# Fitting a nanobody to a Streptomyces rhodanese domain-containing protein

This site on a rhodanese domain-containing protein from Streptomyces poses a mixed chemical problem. Leucines and aromatic rings lie beside acidic side chains and exposed loop backbone, so a binder must cover greasy surface without leaving nearby polar groups short of partners.

The target sequence is: MKRALERAARAPVIVHPPCTGGRRVTLYGQDLGRALRRGDVAAYLRRAGFVTAEFAWDDTGLIEWREGGPDVWSTP

The starting nanobody is: QVQLQESGGGLVQPGGSLRLSCAASGSLGRILLMGWYRQTPGNQRELVATIFDNGRTLYADSLKGRFTISRENAENTVYLQMNSLKPEDTAIYYCKYFTLSSSGKFQQYWGQGTQVTVSS

Computed backbone of the complex, before any changes:
């Protein structure tokens, strides 16, 4: 059985599945906008008050990439 | 009204240790992360360490292994244990709280800073 209770402790940043208009980015559940590339995600986080050094692209405890890794930016 | 109170700074010899504390009071909303930054004259504040609400920590690469961030779960307090201090660690150290209000707004709170001086 999956650890359903531990999913509530998910990563602060979620990059949602690719969709028309890009991937939705949420920070602690708050919608920051849609990203077309990694740089857009970084810009959204900086605008919300996240300093660049608090951000690690390869840390799955900080960023969760749903239905496509960091190199997937369009629908098939 | 949110107030942050830093303590624990001071003068210490090279190789010494200090423990910084930052307690927050007031209506903070949901605390998302707490952190320590430092600043020297003429430079921008730089990250020292952060601790997220899920317990994950980040450290500046050059400081990893000498400094440890921790928090008191029952109190809105964050700590920075600084060991093996060097003259290069001399700076004003600031605590930061990053929060989410009930209206969905991100907010940052900064302490007034505490001076750490490492000198013989």
């Amino acid at each position: 059985m999956k650890r359903a209770l531990e999913r509530a402790a998910r990563a602060p940043v979620i990059v949602h599945p690719p969709c028309t208009g890009g991937r939705r980015v949420t920070l602690y559940g708050q919608d920051l906008g849609r990203a077309l590339r990694r740089g857009d995600v970084a810009a959204y986080l900086r605008r919300a008050g996240f300093v660049t050094a608090e951000f690690a692209w390869d840390d799955t405890g900080l960023i969760e990439w749903r239905e496509g890794g960091p190199d997937v930016w369009s629908t098939p | 009204q949110v107030q942050l109170q830093e303590s624990g700074g001071g003068l210490v010899q090279p190789g010494g240790s200090l423990r910084l504390s930052c307690a927050a009071s007031g209506s903070l909303g949901r605390i998302l992360l707490m952190g320590w930054y430092r600043q020297t004259p003429g430079n921008q504040r730089e990250l020292v360490a952060t601790i997220f609400d899920n317990g994950r920590t980040l450290y500046a690469d050059s400081l990893k292994g000498r400094f440890t961030i921790s928090r008191e779960n029952a109190e809105n307090t964050v700590y920075l244990q600084m060991n093996s201090l060097k003259p290069e660690d001399t700076a004003i150290y600031y605590c930061k709280y990053f929060t989410l209000s009930s209206s969905g707004k991100f907010q940052q709170y900064w302490g007034q800073g505490t001076q750490v001086t490492v000198s013989s």

All structures and binding outcomes here are computed rather than measured. Numbering runs sequentially along each chain, not by an antibody scheme, and residues are the binder's unless marked as the target's.

At the start, L32 and L33 in the first binding loop, CDR1, meet target Y28 and F50. In CDR2, F52 rests on target F50 and L62, while R56 pairs with target D59. In CDR3, F98 and F106 cover the area around target L27 and A48, and K96 pairs with target E54. Each variant is compared with its parent, the best design so far.

## CDR2 and the neighbouring loops

The swap F52→Y leaves predicted binding essentially unchanged. The ring still lies against target F50 and L62, and its new hydroxyl forms a hydrogen bond to the backbone of target E54. That bond may only repay the cost of taking the hydroxyl out of water. The parent keeps F52.

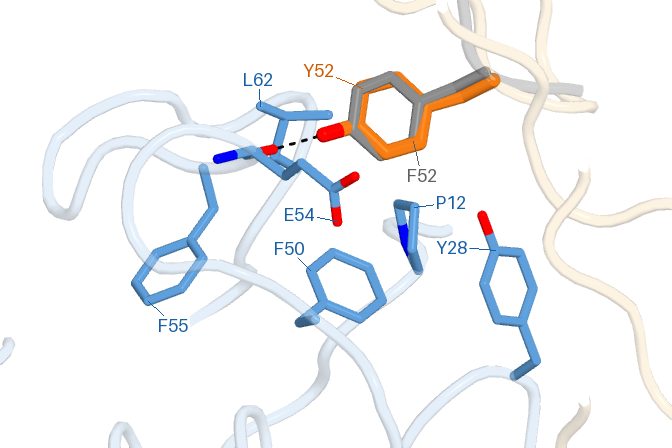
F52→Y near target F50, E54 and L62, with the old side chain gray, the new one orange and target residues blue. Each close-up shows one of several predicted models, with close polar atoms joined by dashes; only those that persist from model to model count as bonds in the text.

Combining L33→R, F52→Y, L100→T and G104→T gives a variant that ranks worse. It has no reliable modelled position on the target, so its contacts are unknown. The tyrosine is tolerated alone, which suggests looking elsewhere: arginine puts a charge where leucine met target F50, and threonine shortens the CDR3 side chain that met target Q30.

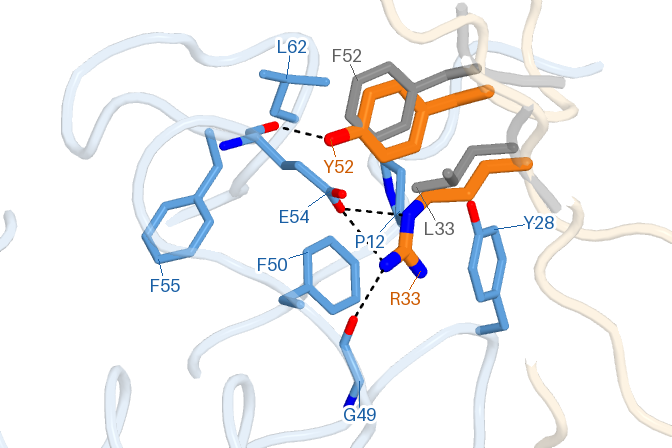
F52→Y and L33→R, with target Y28, F50, E54 and L62.

With L32→I, F52→V, R56→S and L100→I, predicted binding is greatly reduced, and no dependable arrangement emerges. Valine probably cannot fill the ring's space over target F50 and L62, and serine cannot replace the salt bridge to target D59. The two isoleucines also move a branch closer to the backbone, so blame cannot be assigned to one swap.

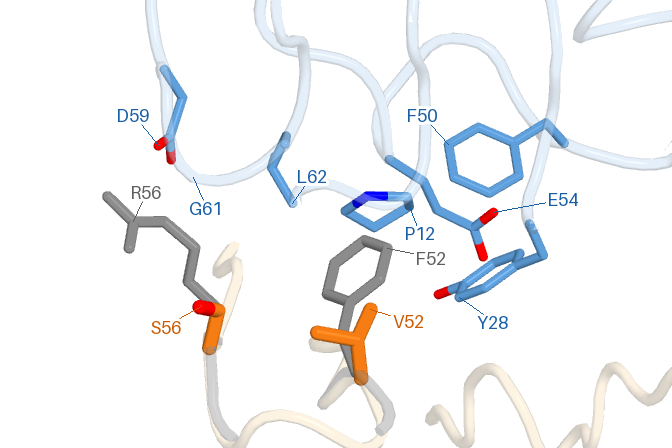
F52→V and R56→S laid onto the parent's pose, beside target F50, D59, G61 and L62.

The set F52→K, D53→Y, G104→L and F106→V ranks far lower. Its placement is uncertain, but it removes two rings that cover hydrophobic surface in the parent, one at target F50 and L62 and the other at target L27 and A48. Added bulk near target Y28 and Q30 could also contribute.

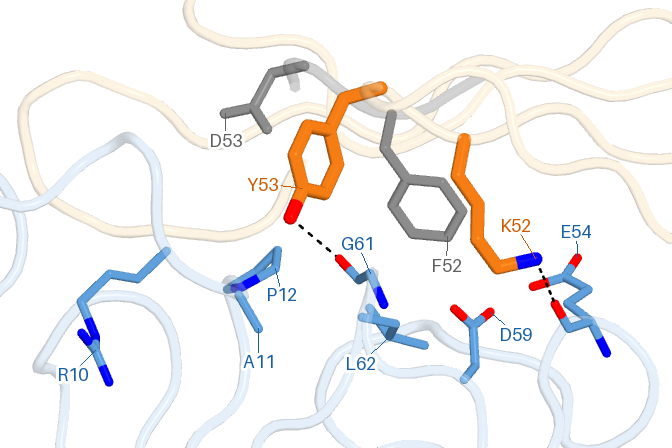
F52→K and D53→Y, with target R10, P12, E54 and L62.

## Position 106 and the acidic edge

On its own, F106→E in CDR3 is predicted to be very harmful. The parent's phenylalanine spans target L27, Q30 and A48, whereas the glutamate variant cannot be placed with confidence. A carboxylate is costly to remove from water, and this largely nonpolar patch probably offers it little in return.

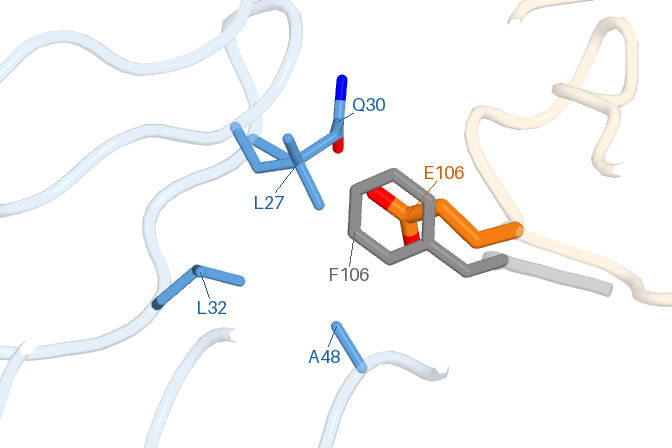
F106→E laid onto the parent's pose, beside target L27, Q30, L32 and A48.

Predicted binding is improved by L58→K in CDR2, and this variant becomes the parent. Lysine lies against target E54 just as leucine did, so the likely benefit is a positive charge near acidic surface. Elsewhere, F106 picks up contact with target Y28, while D53 loses its contact with that residue and L32 loses its backbone hydrogen bond to it.

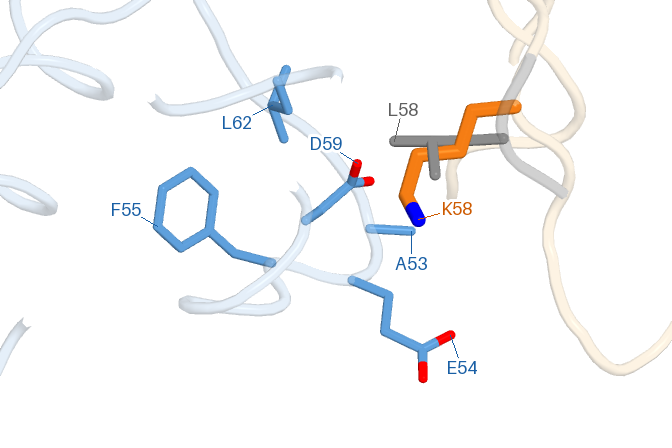
L58→K, with target A53, E54, F55 and D59.

## CDR1 and the CDR3 rim

In CDR1, L32→F ranks far worse. Either side chain touches target Y28, but the surroundings shift: F98 loses target L27, and F106 loses target Y28. New contacts, including hydrogen bonds from Y37 to target E54 and from D53 to target Y28, do not compensate. The larger ring may disturb how CDR3 sits.

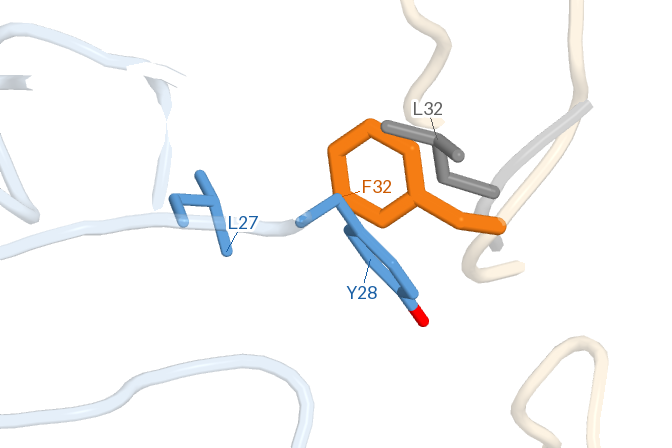
Binder L32→F beside target L27 and Y28.

Together, L33→F, F52→L, R56→Q and F98→Y are expected to hurt badly. No trustworthy complex is available, so the parent supplies the only clues. Glutamine gives up the charge paired with target D59, leucine replaces a ring touching target P12, F50 and L62, and tyrosine brings a hydroxyl to the hydrophobic site of F98. Their separate effects are unknown.

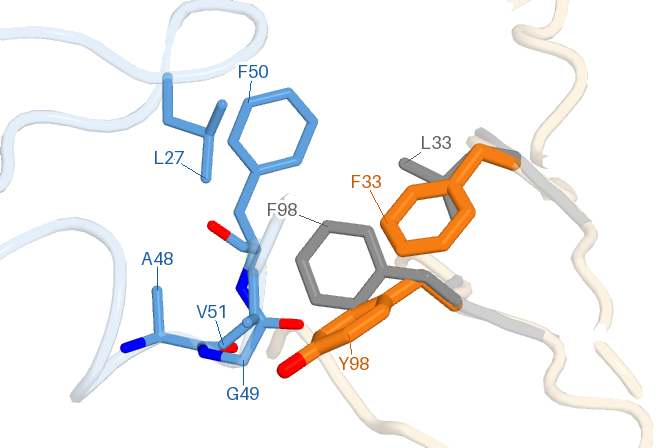
F98→Y and L33→F laid onto the parent's pose, with target L27, A48, G49 and F50.

Near the end of CDR3, Q108→Y reduces predicted binding. Both glutamine and tyrosine rest against target G49, and the ring finds no additional partner. The contacts do not explain the loss.

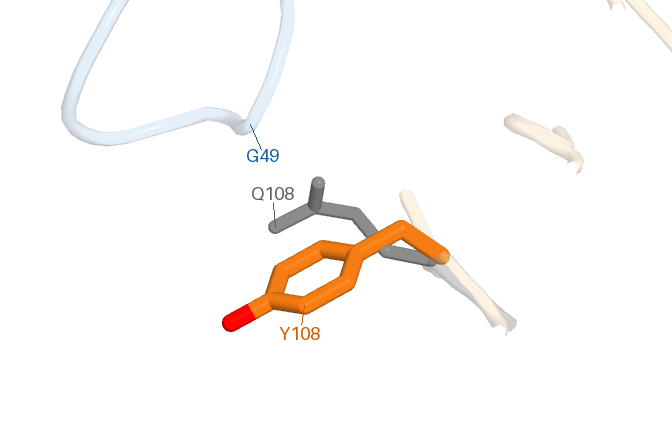
Q108→Y next to target G49.

The CDR3 swap G104→Y is predicted to be harmless, ranking about level with the parent. Glycine only grazes target Q30, whereas tyrosine settles against it. Covering this flexible polar side chain apparently adds little, and the swap is not carried forward.

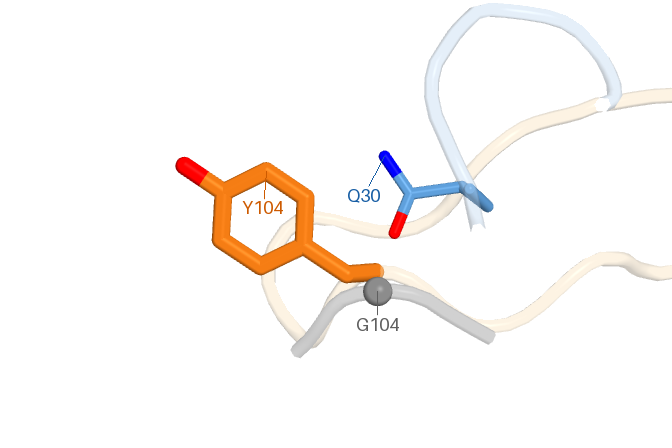
G104→Y next to target Q30.

Back in CDR1, L32→N ranks lower. Asparagine stays against target Y28, the backbone hydrogen bond to that residue returns, and F98 now touches it too. A plausible reading is that leucine's hydrocarbon surface suits the target ring better than a polar amide, enough to outweigh these additions.

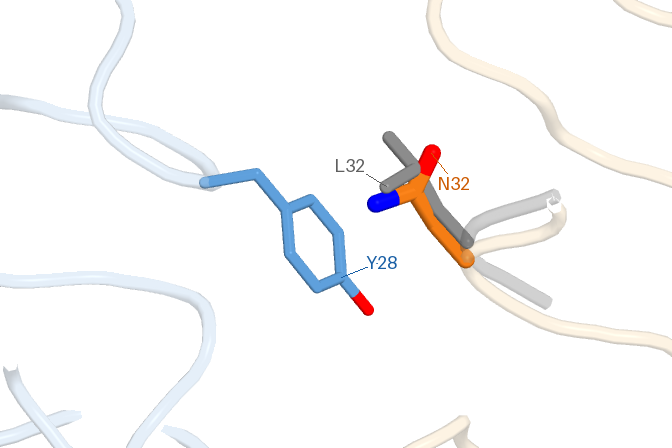
Binder L32→N beside target Y28.

Trimming CDR3 with L100→A is expected to hurt. Leucine reaches target Q30, but alanine makes no lasting contact with the target. Backbone hydrogen bonds appear from L32 to target Y28 and from G104 to target Q30, yet they seem not to replace the leucine's packing or its possible support of the loop.

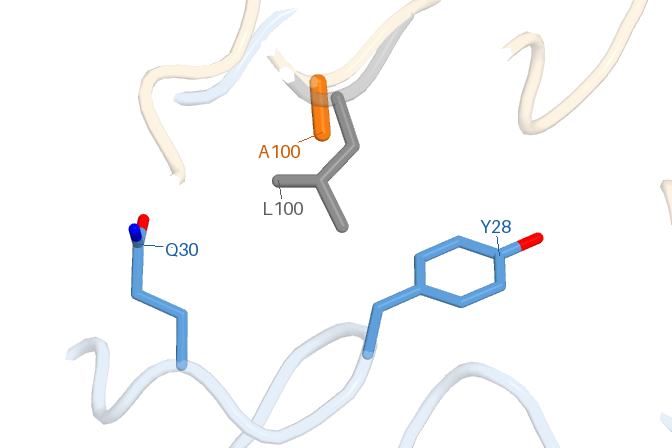
L100→A, with target Y28 and Q30.

A variant carrying L32→I, N54→S, R56→K and F98→G ranks far below the parent, with its binding geometry unresolved. Glycine deletes a ring that spans target L27, A48, G49 and F50, and may also loosen CDR3. It is the natural suspect, since lysine retains the charge at 56 and N54 only brushes target R10, but it is not tested alone.

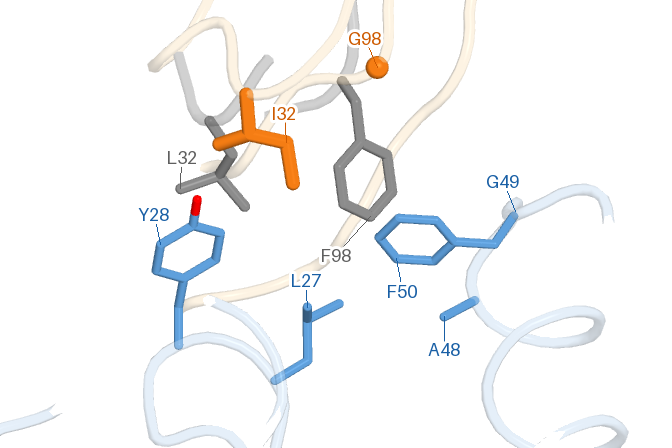
Binder F98→G and L32→I, with target L27, Y28, A48, G49 and F50.

## Across the centre of the interface

The combination L33→F, F52→Y, R56→Y and G104→S ranks higher, and all four swaps pass into the new parent. F33 keeps the contact with target F50 and extends to target E54, while Y52 leaves target F50 but stays on target P12 and L62. Y56 trades the salt bridge to target D59 for a hydrogen bond and lies across target D59, G61 and L62. S104 hardly reaches target Q30.

Nearby, framework Y37 gains packing and a hydrogen bond with target E54, and L32 regains its backbone bond to target Y28 as F106 loses contact there. Broader aromatic coverage may explain the improvement, though no single swap can be credited.

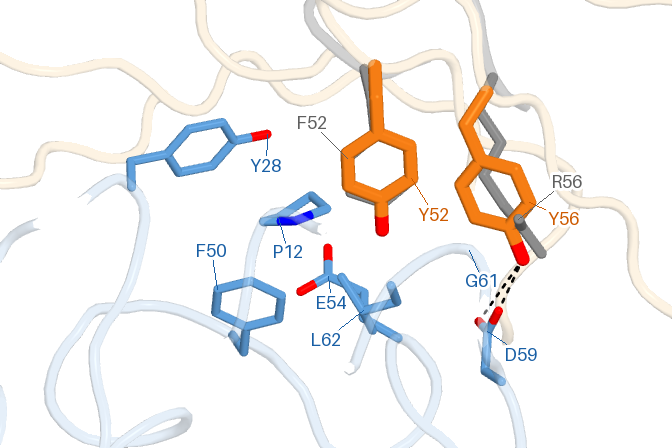
F52→Y and R56→Y, with target P12, F50, D59, G61 and L62.

Predicted binding is sharply reduced by N54→M, Y56→R, K96→P and S104→T, and the model finds no convincing fit. In the parent, K96 forms a salt bridge with target E54 and a hydrogen bond to the backbone of target G49. Proline can do neither and may distort the base of CDR3. Losing the ring at 56 could add to the cost.

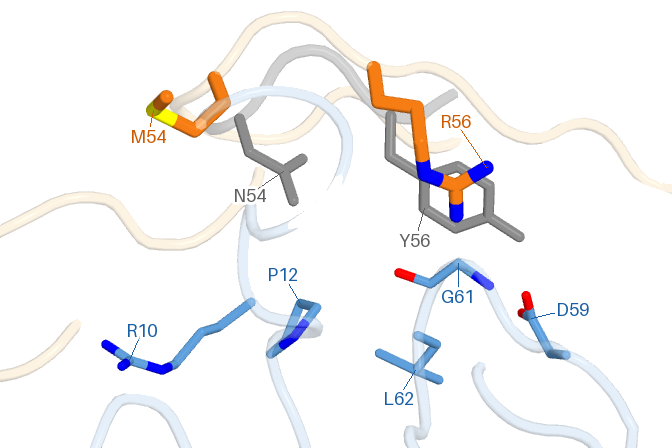
Y56→R and N54→M laid onto the parent's pose, with target R10, P12, D59, G61 and L62.

The single swap F106→R ranks far worse. Arginine hydrogen-bonds to target Q30 and still touches target A48, but no longer covers target L27. F98 also loses target F50, and Q108 loses target G49, while hydrogen bonds in CDR2 rearrange. Since both charges fare badly at 106, the likely need is for hydrophobic surface.

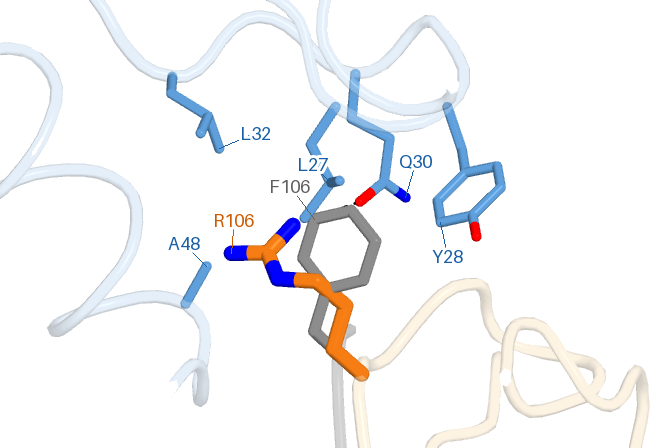
F106→R, with target L27, Y28, Q30 and A48.

Taken together, L32→Y, F33→R, K96→W and F106→Y are predicted to be severely harmful. The new contacts cannot be read reliably. Tryptophan removes the charge paired with target E54, arginine replaces a ring on target F50, and position 32 again receives a bulky aromatic. With so much changed, this says little about tyrosine at 106 alone.

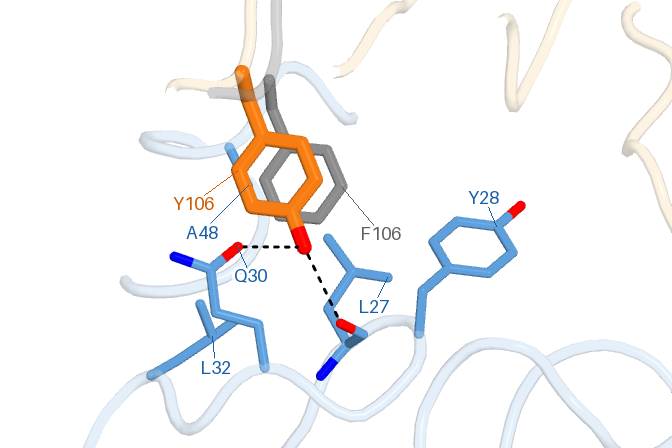
F106→Y, with target L27, Y28, Q30 and A48.

The variant with F33→M, F98→A, L100→E and F106→L ranks much lower and has no well-defined bound position. Three rings disappear from the surface around target L27, A48 and F50, and an acid replaces a leucine that by now only skims target Q30. Methionine, alanine and leucine are all nonpolar, which hints that size and shape matter too, although the added charge clouds that inference.

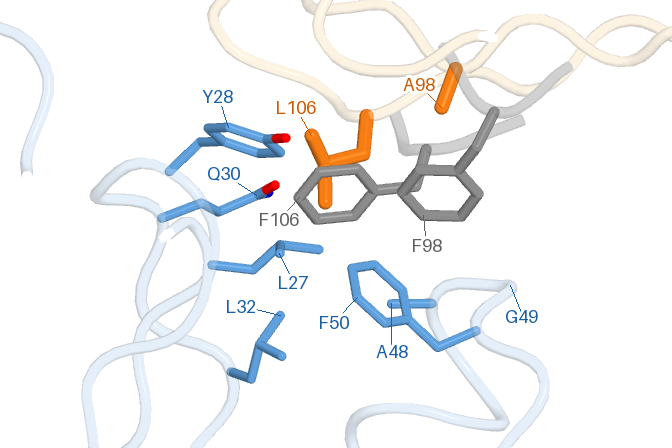
F106→L and F98→A, with target L27, Q30, A48, G49 and F50.

## The whole interface

The best design carries L33→F, F52→Y, R56→Y, L58→K and G104→S. It ranks far better than the start, and its interface is predicted with moderate confidence.

Its sequence is: QVQLQESGGGLVQPGGSLRLSCAASGSLGRILFMGWYRQTPGNQRELVATIYDNGYTKYADSLKGRFTISRENAENTVYLQMNSLKPEDTAIYYCKYFTLSSSSKFQQYWGQGTQVTVSS

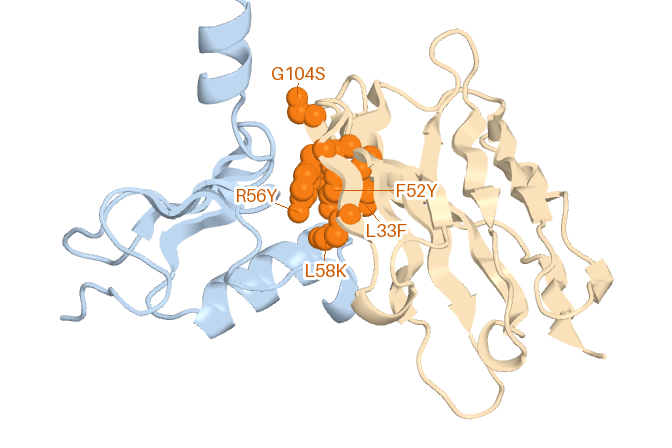
The whole final complex, with the target pale blue, the binder pale orange and side chains that differ from the start as orange spheres.

The predictions favor aromatic cover over the hydrophobic patch around target L27, A48 and F50, supplied by F98, F106 and F33. The evidence is most direct at 106, where either charge is very harmful, while support for the other two comes from combined swaps. Against target Y28, leucine at 32 is preferred to both a larger ring and a polar amide.

Along the acidic edge, they favor positive charges and hydrogen-bond donors. K96 and Y37 engage target E54, and in the final model K58 bonds to that residue's backbone and forms a salt bridge with target D59. Tyrosines at 52 and 56, adopted as part of a group, cover target L62, with Y56 also bonding to target D59.

At the rim, the predictions favor leucine over alanine at 100 and glutamine over tyrosine at 108, while 104 appears permissive. They argue against charging the hydrophobic patch, stripping out its rings or giving up the lysine at 96, and against trading nonpolar packing for an extra hydrogen bond.